# Nanobody variants against a DUF4351 domain-containing protein

The target was a DUF4351 domain-containing protein from Cyanophyceae.

Target sequence: MSSLYFQAELSTILPQQQEGVMEIVTSWMEQGMRQATVSLVQRLLNRRCGGISPELDLAVQQLSTPQLEELSEALLDFTSEADLVAWLNERTEG

Starting nanobody, numbered sequentially: QVQLQESGGGLVQAGGSLRLSCAASGITSANYRMAWYRQTPGKQRERIAIIKIMDSTKYVDSVKGRFTISRDDAKNTMYLQMNSLIPEDTAVYYCNLREMNEYGDEDFWGRGTQVTVSS

Co-folded model of the target and the binder:
């Protein structure tokens, strides 16, 4: 519903300005969805592992969206913080 | 941009020791690992030591027990202590960093430093 109002307002400005506005709005939406995904994954990790060090919380925050999704599936089998460390190390080793 | 600069190479007698340093700058992620590679002319580059998150380390068999990888987070510097050197350790040694962040994975390389072990 709010998307329809945004499209209508966007049509009232020049095409070059429209592209710039859409890029900003898309960036905000992607940032918001990413922040929500990180928050959910961190909550699940705390539940599965009994707490995560600040260093590892930062490492999770800096994962890509595909990696966060991959982690959300893998964490179902985690029982400790060591499982998160192993998971991260496996992906950074190359 | 991550930049890596090796130092500490040189000429050393068999049985001797050297310590290599790799100064790093421009790291933007907590998800990175560092490694030492070496290469002799005509051969492919070989990863010989790696240091990962929480200082987890691995070594290839040919250097295990003789080489020690470490890092000093305050200086953003990785080290390779090389003891009991043999002529077969002669190579160009490269510092490598692999960084994983929200935009993807990337490897960065130093220019390399020559180590020559004379018999």
């Amino acid at each position: 519903m709010s998307s329809l109002y945004f499209q209508a307002e966007l049509s009232t400005i020049l095409p070059q300005q429209q592209e710039g506005v859409m890029e900003i709005v898309t960036s905000w939406m992607e940032q918001g969805m990413r922040q929500a995904t990180v928050s959910l994954v961190q909550r699940l990790l705390n539940r599965r592992c009994g707490g995560i060090s600040p260093e590892l919380d930062l490492a999770v925050q800096q994962l890509s969206t595909p990696q966060l999704e991959e982690l959300s599936e893998a964490l179902l089998d985690f029982t400790s913080e060591a499982d998160l460390v192993a998971w991260l190390n496996e992906r950074t080793e190359g | 941009q991550v930049q890596l600069q090796e130092s500490g190479g040189g000429l050393v007698q068999a049985g001797g020791s050297l310590r290599l340093s790799c100064a790093a700058s421009g790291i933007t992620s907590a998800n990175y690992r560092m490694a030492w590679y070496r290469q002799t002319p005509g051969k492919q580059r070989e990863r010989i030591a790696i240091i990962k998150i929480m200082d987890s380390t691995k070594y290839v068999d040919s250097v295990k027990g003789r080489f020690t990888i470490s890092r000093d987070d305050a200086k953003n510097t990785m080290y390779l202590q090389m003891n009991s050197l043999i002529p077969e350790d002669t190579a160009v040694y490269y510092c490598n960093l692999r960084e994983m962040n929200e935009y993807g994975d990337e490897d960065f390389w130093g220019r390399g430093t020559q180590v020559t072990v004379s018999s």

All structures, and all verdicts on whether binding rose, fell or held, were computed rather than measured.

## 1. I53L

With I53L in place, the binder was predicted to outbind the starting design, and it became the incumbent. Like isoleucine, the CDR2 leucine lay against target L88 and N89 and hydrogen-bonded to N89 through its backbone. Binder E102 lost contact with target R34. These contacts did not explain the gain.

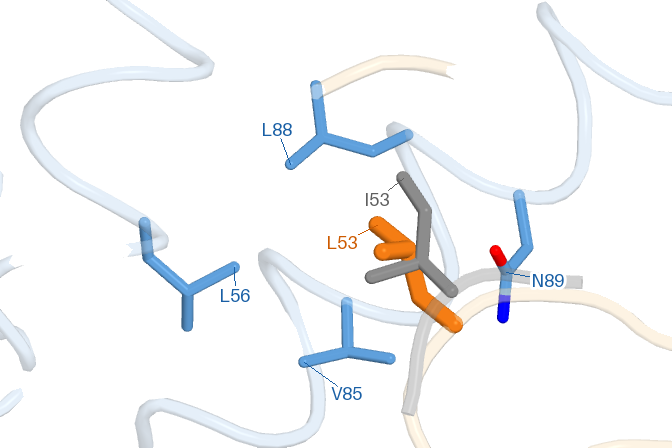
I53L near target L88 and N89, with the old side chain gray, the new one orange and target residues blue. These views use one predicted model apiece and draw its polar contacts as dashes; the discussion ignores those that don't recur across predictions.

## 2. A30L and I50H

Predicted binding fell sharply with A30L and I50H. In CDR1, A30 had adjoined target L58 and A59, while I50 in CDR2 had touched target E93. No reliable complex emerged, so crowding by leucine could not be distinguished from a poorly suited histidine.

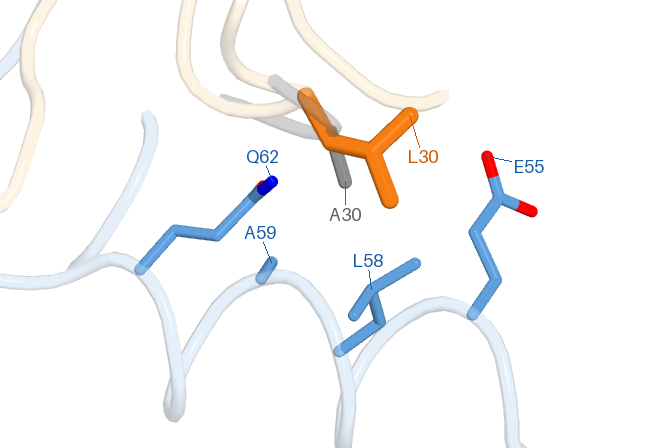
A30L beside target L58, A59 and Q62.

## 3. N31L and R98K

Relative to the incumbent, N31L and R98K made the modelled interaction neither stronger nor weaker, and neither was kept. In CDR1, leucine traded a hydrogen bond to the target A59 backbone for broader contact with A59, Q62 and T92. In CDR3, lysine hydrogen-bonded to the backbone of target G94, which arginine had touched. Binder S29 replaced T28 and A30 in bonding to target Q62.

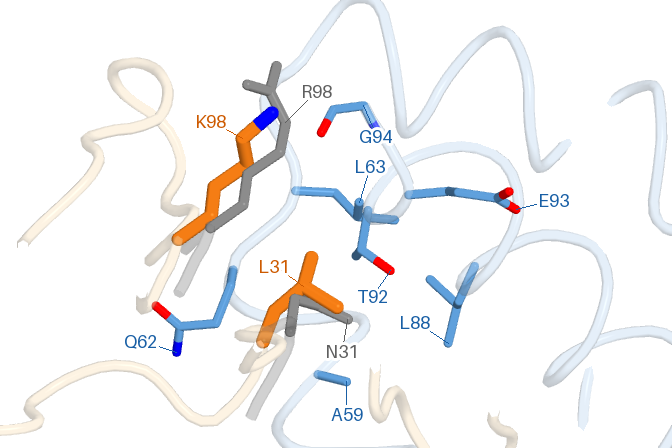
N31L and R98K with target A59, Q62, T92 and G94.

## 4. R33N and L53I

The complex bearing R33N and L53I was predicted to be far looser than the incumbent's, and its geometry was uncertain. In CDR1, R33 had contacted target T92 and hydrogen-bonded to the E93 backbone. Because L53I merely restored the starting residue, the shorter asparagine was the likelier cause.

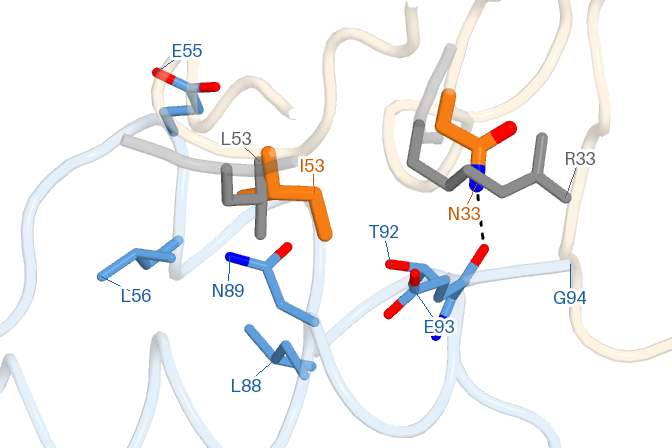
L53I and R33N with target L88, N89, T92 and E93.

## 5. I50F and M54Y

I50F and M54Y were expected to weaken the complex greatly. These CDR2 residues had touched target E93 and V85, respectively, and the variant could not be placed reliably. Either aromatic ring may have been too bulky.

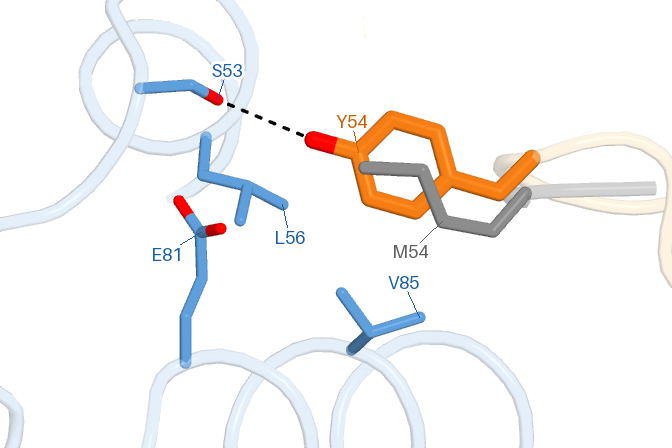
M54Y near target L56 and V85.

## 6. R98S

With R98S in place, the binder appeared in the models to fall far short of the incumbent, with no dependable binding mode. Arginine had reached the target's terminal G94. Since lysine was tolerated in variant 3, the position probably needed length, positive charge or both.

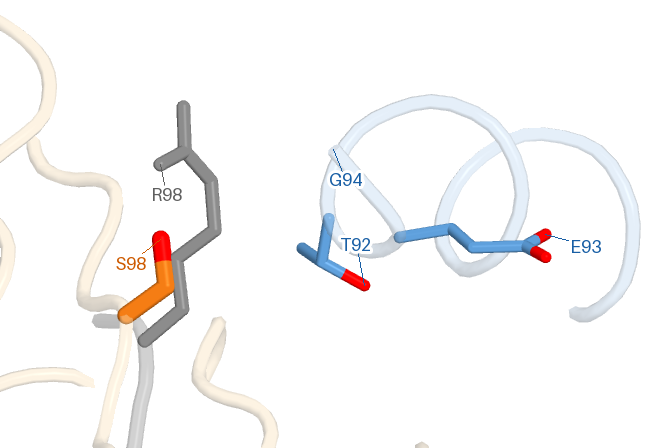
R98S near target T92, E93 and G94.

## 7. T28S

Predicted binding stayed put with T28S, and the incumbent was retained. This CDR1 position hydrogen-bonded to target Q62 through its backbone both before and after, so threonine's methyl group was apparently dispensable.

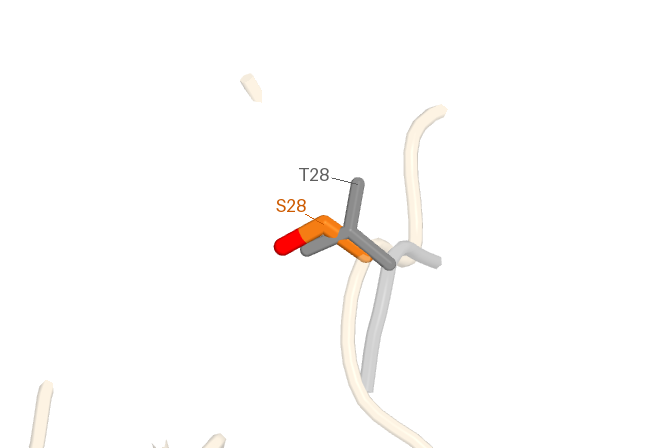
T28S, with no target residue close enough to be drawn.

## 8. N31S

Relative to the incumbent, N31S made the predicted interaction much weaker, and no trustworthy arrangement was found. Asparagine had touched target A59 and hydrogen-bonded to its backbone. Serine was probably too short either to preserve that bond or to fill the space as leucine had.

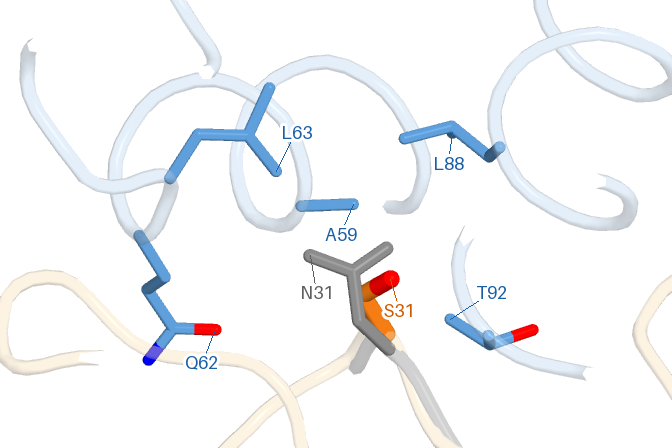
N31S among target A59, Q62, L63, L88 and T92.

## 9. L53Y

The modelled complex with L53Y was likely far looser than the incumbent's, and its orientation was unresolved. Leucine had rested against L88 and N89 on a target helix, a site that may have accommodated an aliphatic side chain but not a phenol ring.

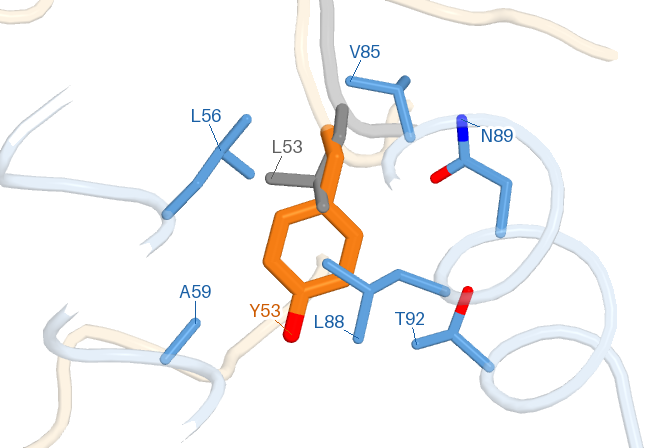
L53Y near target V85, L88 and N89.

## 10. T28I and K52Y

T28I and K52Y were expected to weaken the complex. I28 kept the backbone bond to target Q62. In CDR2, tyrosine still touched target N89 and E93 but replaced lysine's salt bridge to E93 with a hydrogen bond. Binder I50 also lost contact with target E93, and binder L53 lost its backbone bond to target N89, suggesting a shifted loop. Neither substitution was tested alone.

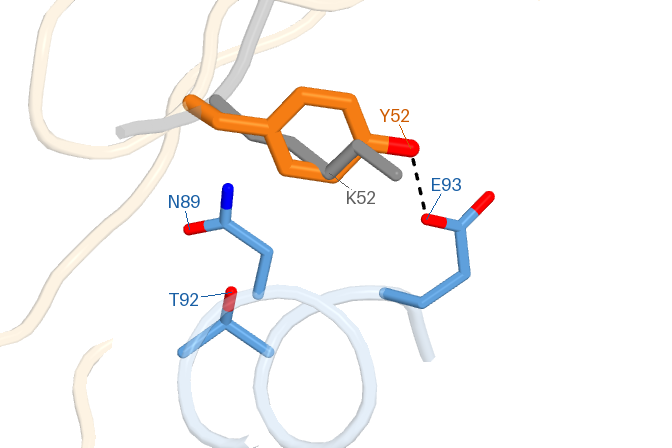
K52Y beside target N89, T92 and E93.

## 11. N31L and K52F

With N31L and K52F in place, the binder was predicted to outbind the incumbent, and both were carried forward. Leucine gave up the bond to target A59 but nestled among A59, Q62, L63, L88 and T92, a partly hydrophobic site spanning two helices. Phenylalanine lay against target N89 and E93 without lysine's salt bridge, and binder S56 gained a hydrogen bond to target N89. Nonpolar contact plausibly outweighed the lost polar bonds, although neither substitution could be credited alone.

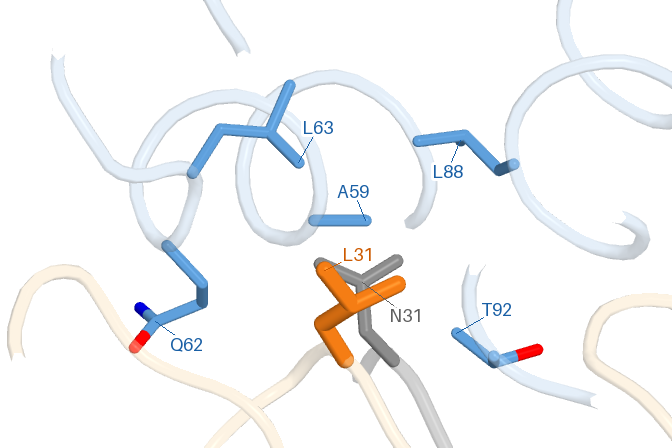
N31L among target A59, Q62, L63, L88 and T92.

## 12. A30T and N101D

Predicted binding dropped steeply with A30T and N101D. Threonine kept alanine's contact with target L58 and added a hydrogen bond to the A59 backbone. CDR3 position 101 only grazed the target, at Q62 before and at Q62 and S64 afterward. Binder E102 lost a salt bridge to target R34, perhaps disturbed by the neighboring new charge, but the contacts hardly accounted for so large a decline.

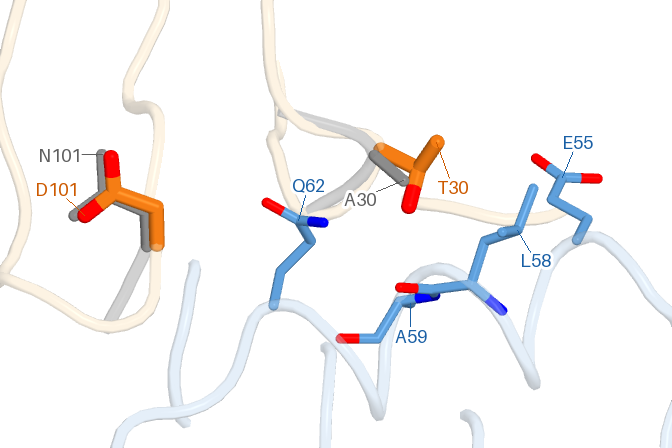
A30T and N101D with target L58, A59 and Q62.

## 13. S29D and L31K

Relative to the incumbent, S29D and L31K made the computed interaction much weaker. In CDR1, S29 had hydrogen-bonded to target Q62, whereas aspartate made no persistent contact. Lysine lost leucine's nonpolar contacts and formed only a backbone bond to target Q62. Its charge probably suited the site near target L63 and L88 poorly, though S29D may also have contributed.

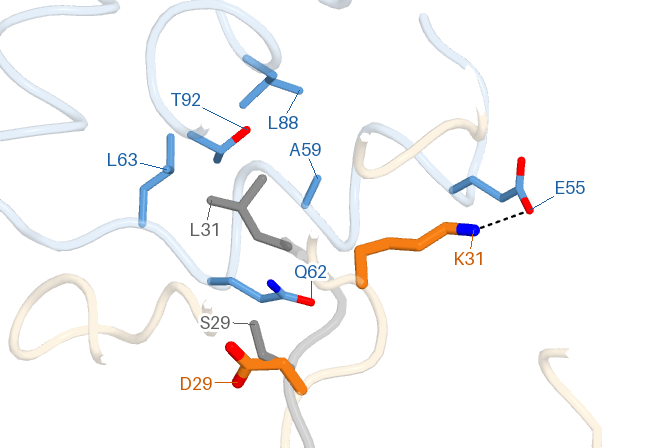
L31K and S29D near target A59, Q62, L63 and L88.

## 14. L31D and S56N

The complex bearing L31D and S56N was predicted to be far looser than the incumbent's and could not be modelled convincingly. S56 in CDR2 had hydrogen-bonded to target N89, and L31 had filled the site between the helices. Burying a carboxylate there would be costly, but the effect of S56N could not be separated.

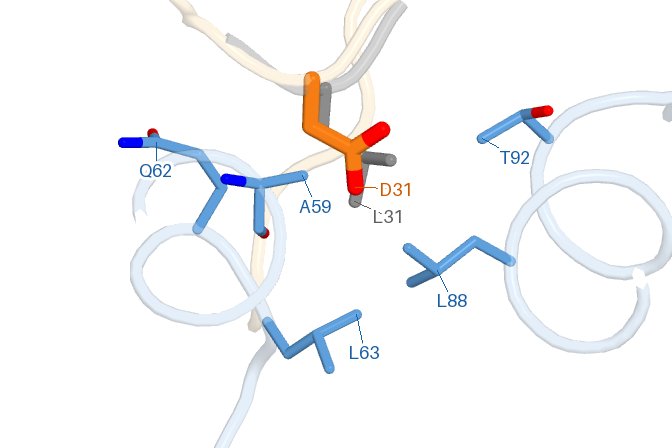
L31D near target A59, L63 and L88, with the variant laid onto the earlier design's pose.

## 15. R33N and K58R

R33N and K58R were expected to weaken the complex substantially. Asparagine hydrogen-bonded to target T92 but lacked arginine's bond to the E93 backbone. In CDR2, R58 preserved lysine's salt bridge to target E93, while binder I50 lost contact with E93 and framework R47 lost its bond to that residue's backbone. Together with variant 4, this pointed toward R33N.

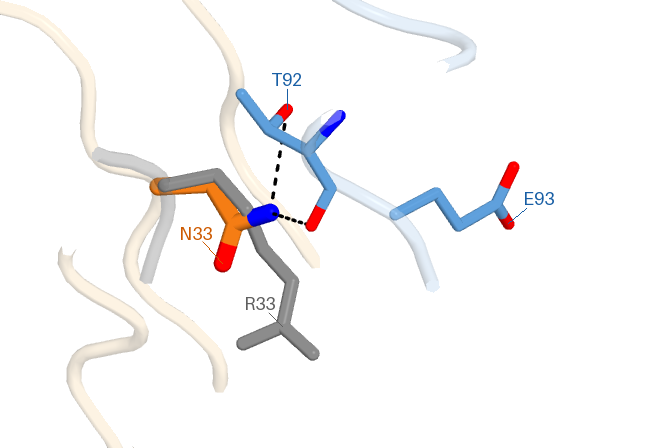
R33N beside target T92 and E93.

## 16. S56V and E102P

With S56V and E102P in place, the binder was predicted to surpass the incumbent, and it took over that role. Valine gave up serine's hydrogen bond to target N89 and only brushed V85 and N89. In CDR3, proline rested against target R34 and Q62, forfeiting glutamate's salt bridge and backbone bond. Binder L53 regained its contacts with target L88 and N89, and binder M54 reached target L56. A stiffer CDR3 or a better-seated CDR2 could have been responsible.

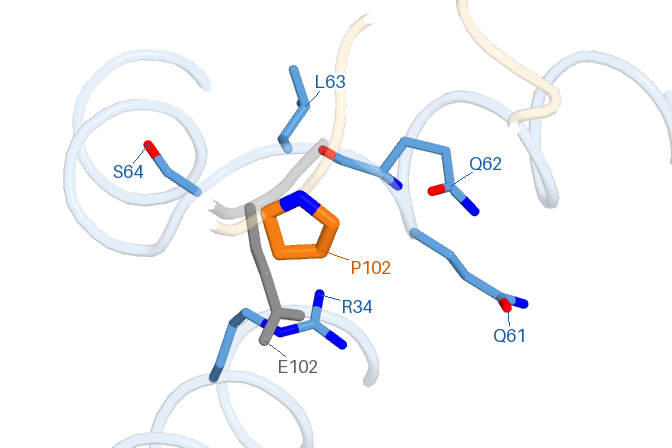
E102P near target R34 and Q62.

## 17. P102G and Y103D

Predicted binding went down with P102G and Y103D. Glycine restored the backbone bond to target Q62 but lost proline's contacts with R34 and Q62. Y103 in CDR3 had skimmed target Q31 and R34, whereas aspartate made no lasting contact. Lost surface or greater loop flexibility may have outweighed the recovered bond.

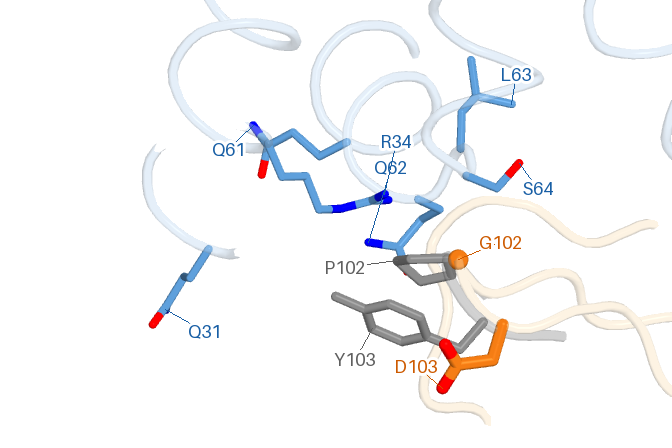
P102G and Y103D near target Q31, R34 and Q62.

## 18. R33K

Relative to the incumbent, R33K made the predicted interaction much weaker. Lysine still touched target T92 but lost arginine's hydrogen bonds to the T92 and E93 backbone, and binder R47 lost its bond to the target E93 backbone. Charge alone was apparently insufficient without the guanidinium group's reach and multiple donors.

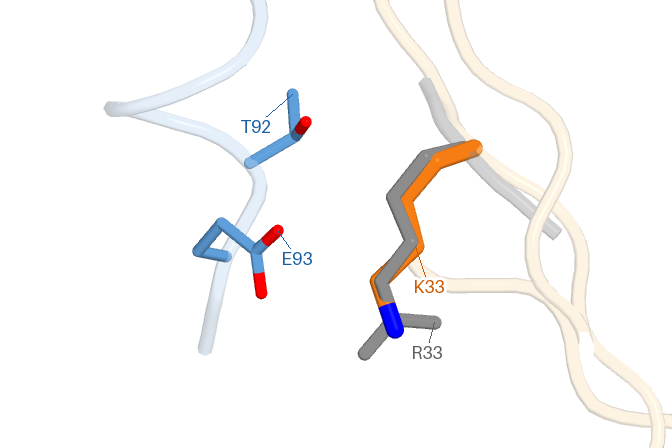
R33K beside target T92 and E93.

## Final design and preferences of the target

Variant 16 was the best overall, carried N31L, K52F, I53L, S56V and E102P, and was predicted to bind far better than the starting nanobody.

Final sequence: QVQLQESGGGLVQAGGSLRLSCAASGITSALYRMAWYRQTPGKQRERIAIIFLMDVTKYVDSVKGRFTISRDDAKNTMYLQMNSLIPEDTAVYYCNLREMNPYGDEDFWGRGTQVTVSS

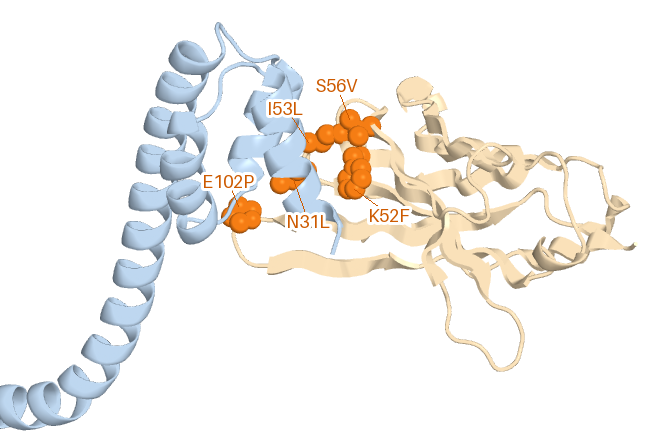
The whole final complex, with the target pale blue, the binder pale orange and side chains that differ from the start as orange spheres.

The predictions favored nonpolar side chains against the target's helices: binder L31 among target A59, L63, L88 and T92, with binder F52, L53 and M54 along the target's V85–E93 helix and nearby L56. They also favored basic residues around the target's C-terminus. Binder R33 bonded to the target T92 and E93 backbone, binder R47 and K58 formed salt bridges with target E93, and binder R98 reached target G94. In CDR3, M100 lay against target R91 and T92, and P102 against target R34 and Q62.

The clearest substitutions to avoid in the binder were lysine at 33, serine at 31 or 98, and tyrosine at 53, each sharply unfavorable alone in the models. Asparagine at 33, charge at 31, larger residues at 30 and rings at 50 or 54 were also disfavored, but were tested only in pairs.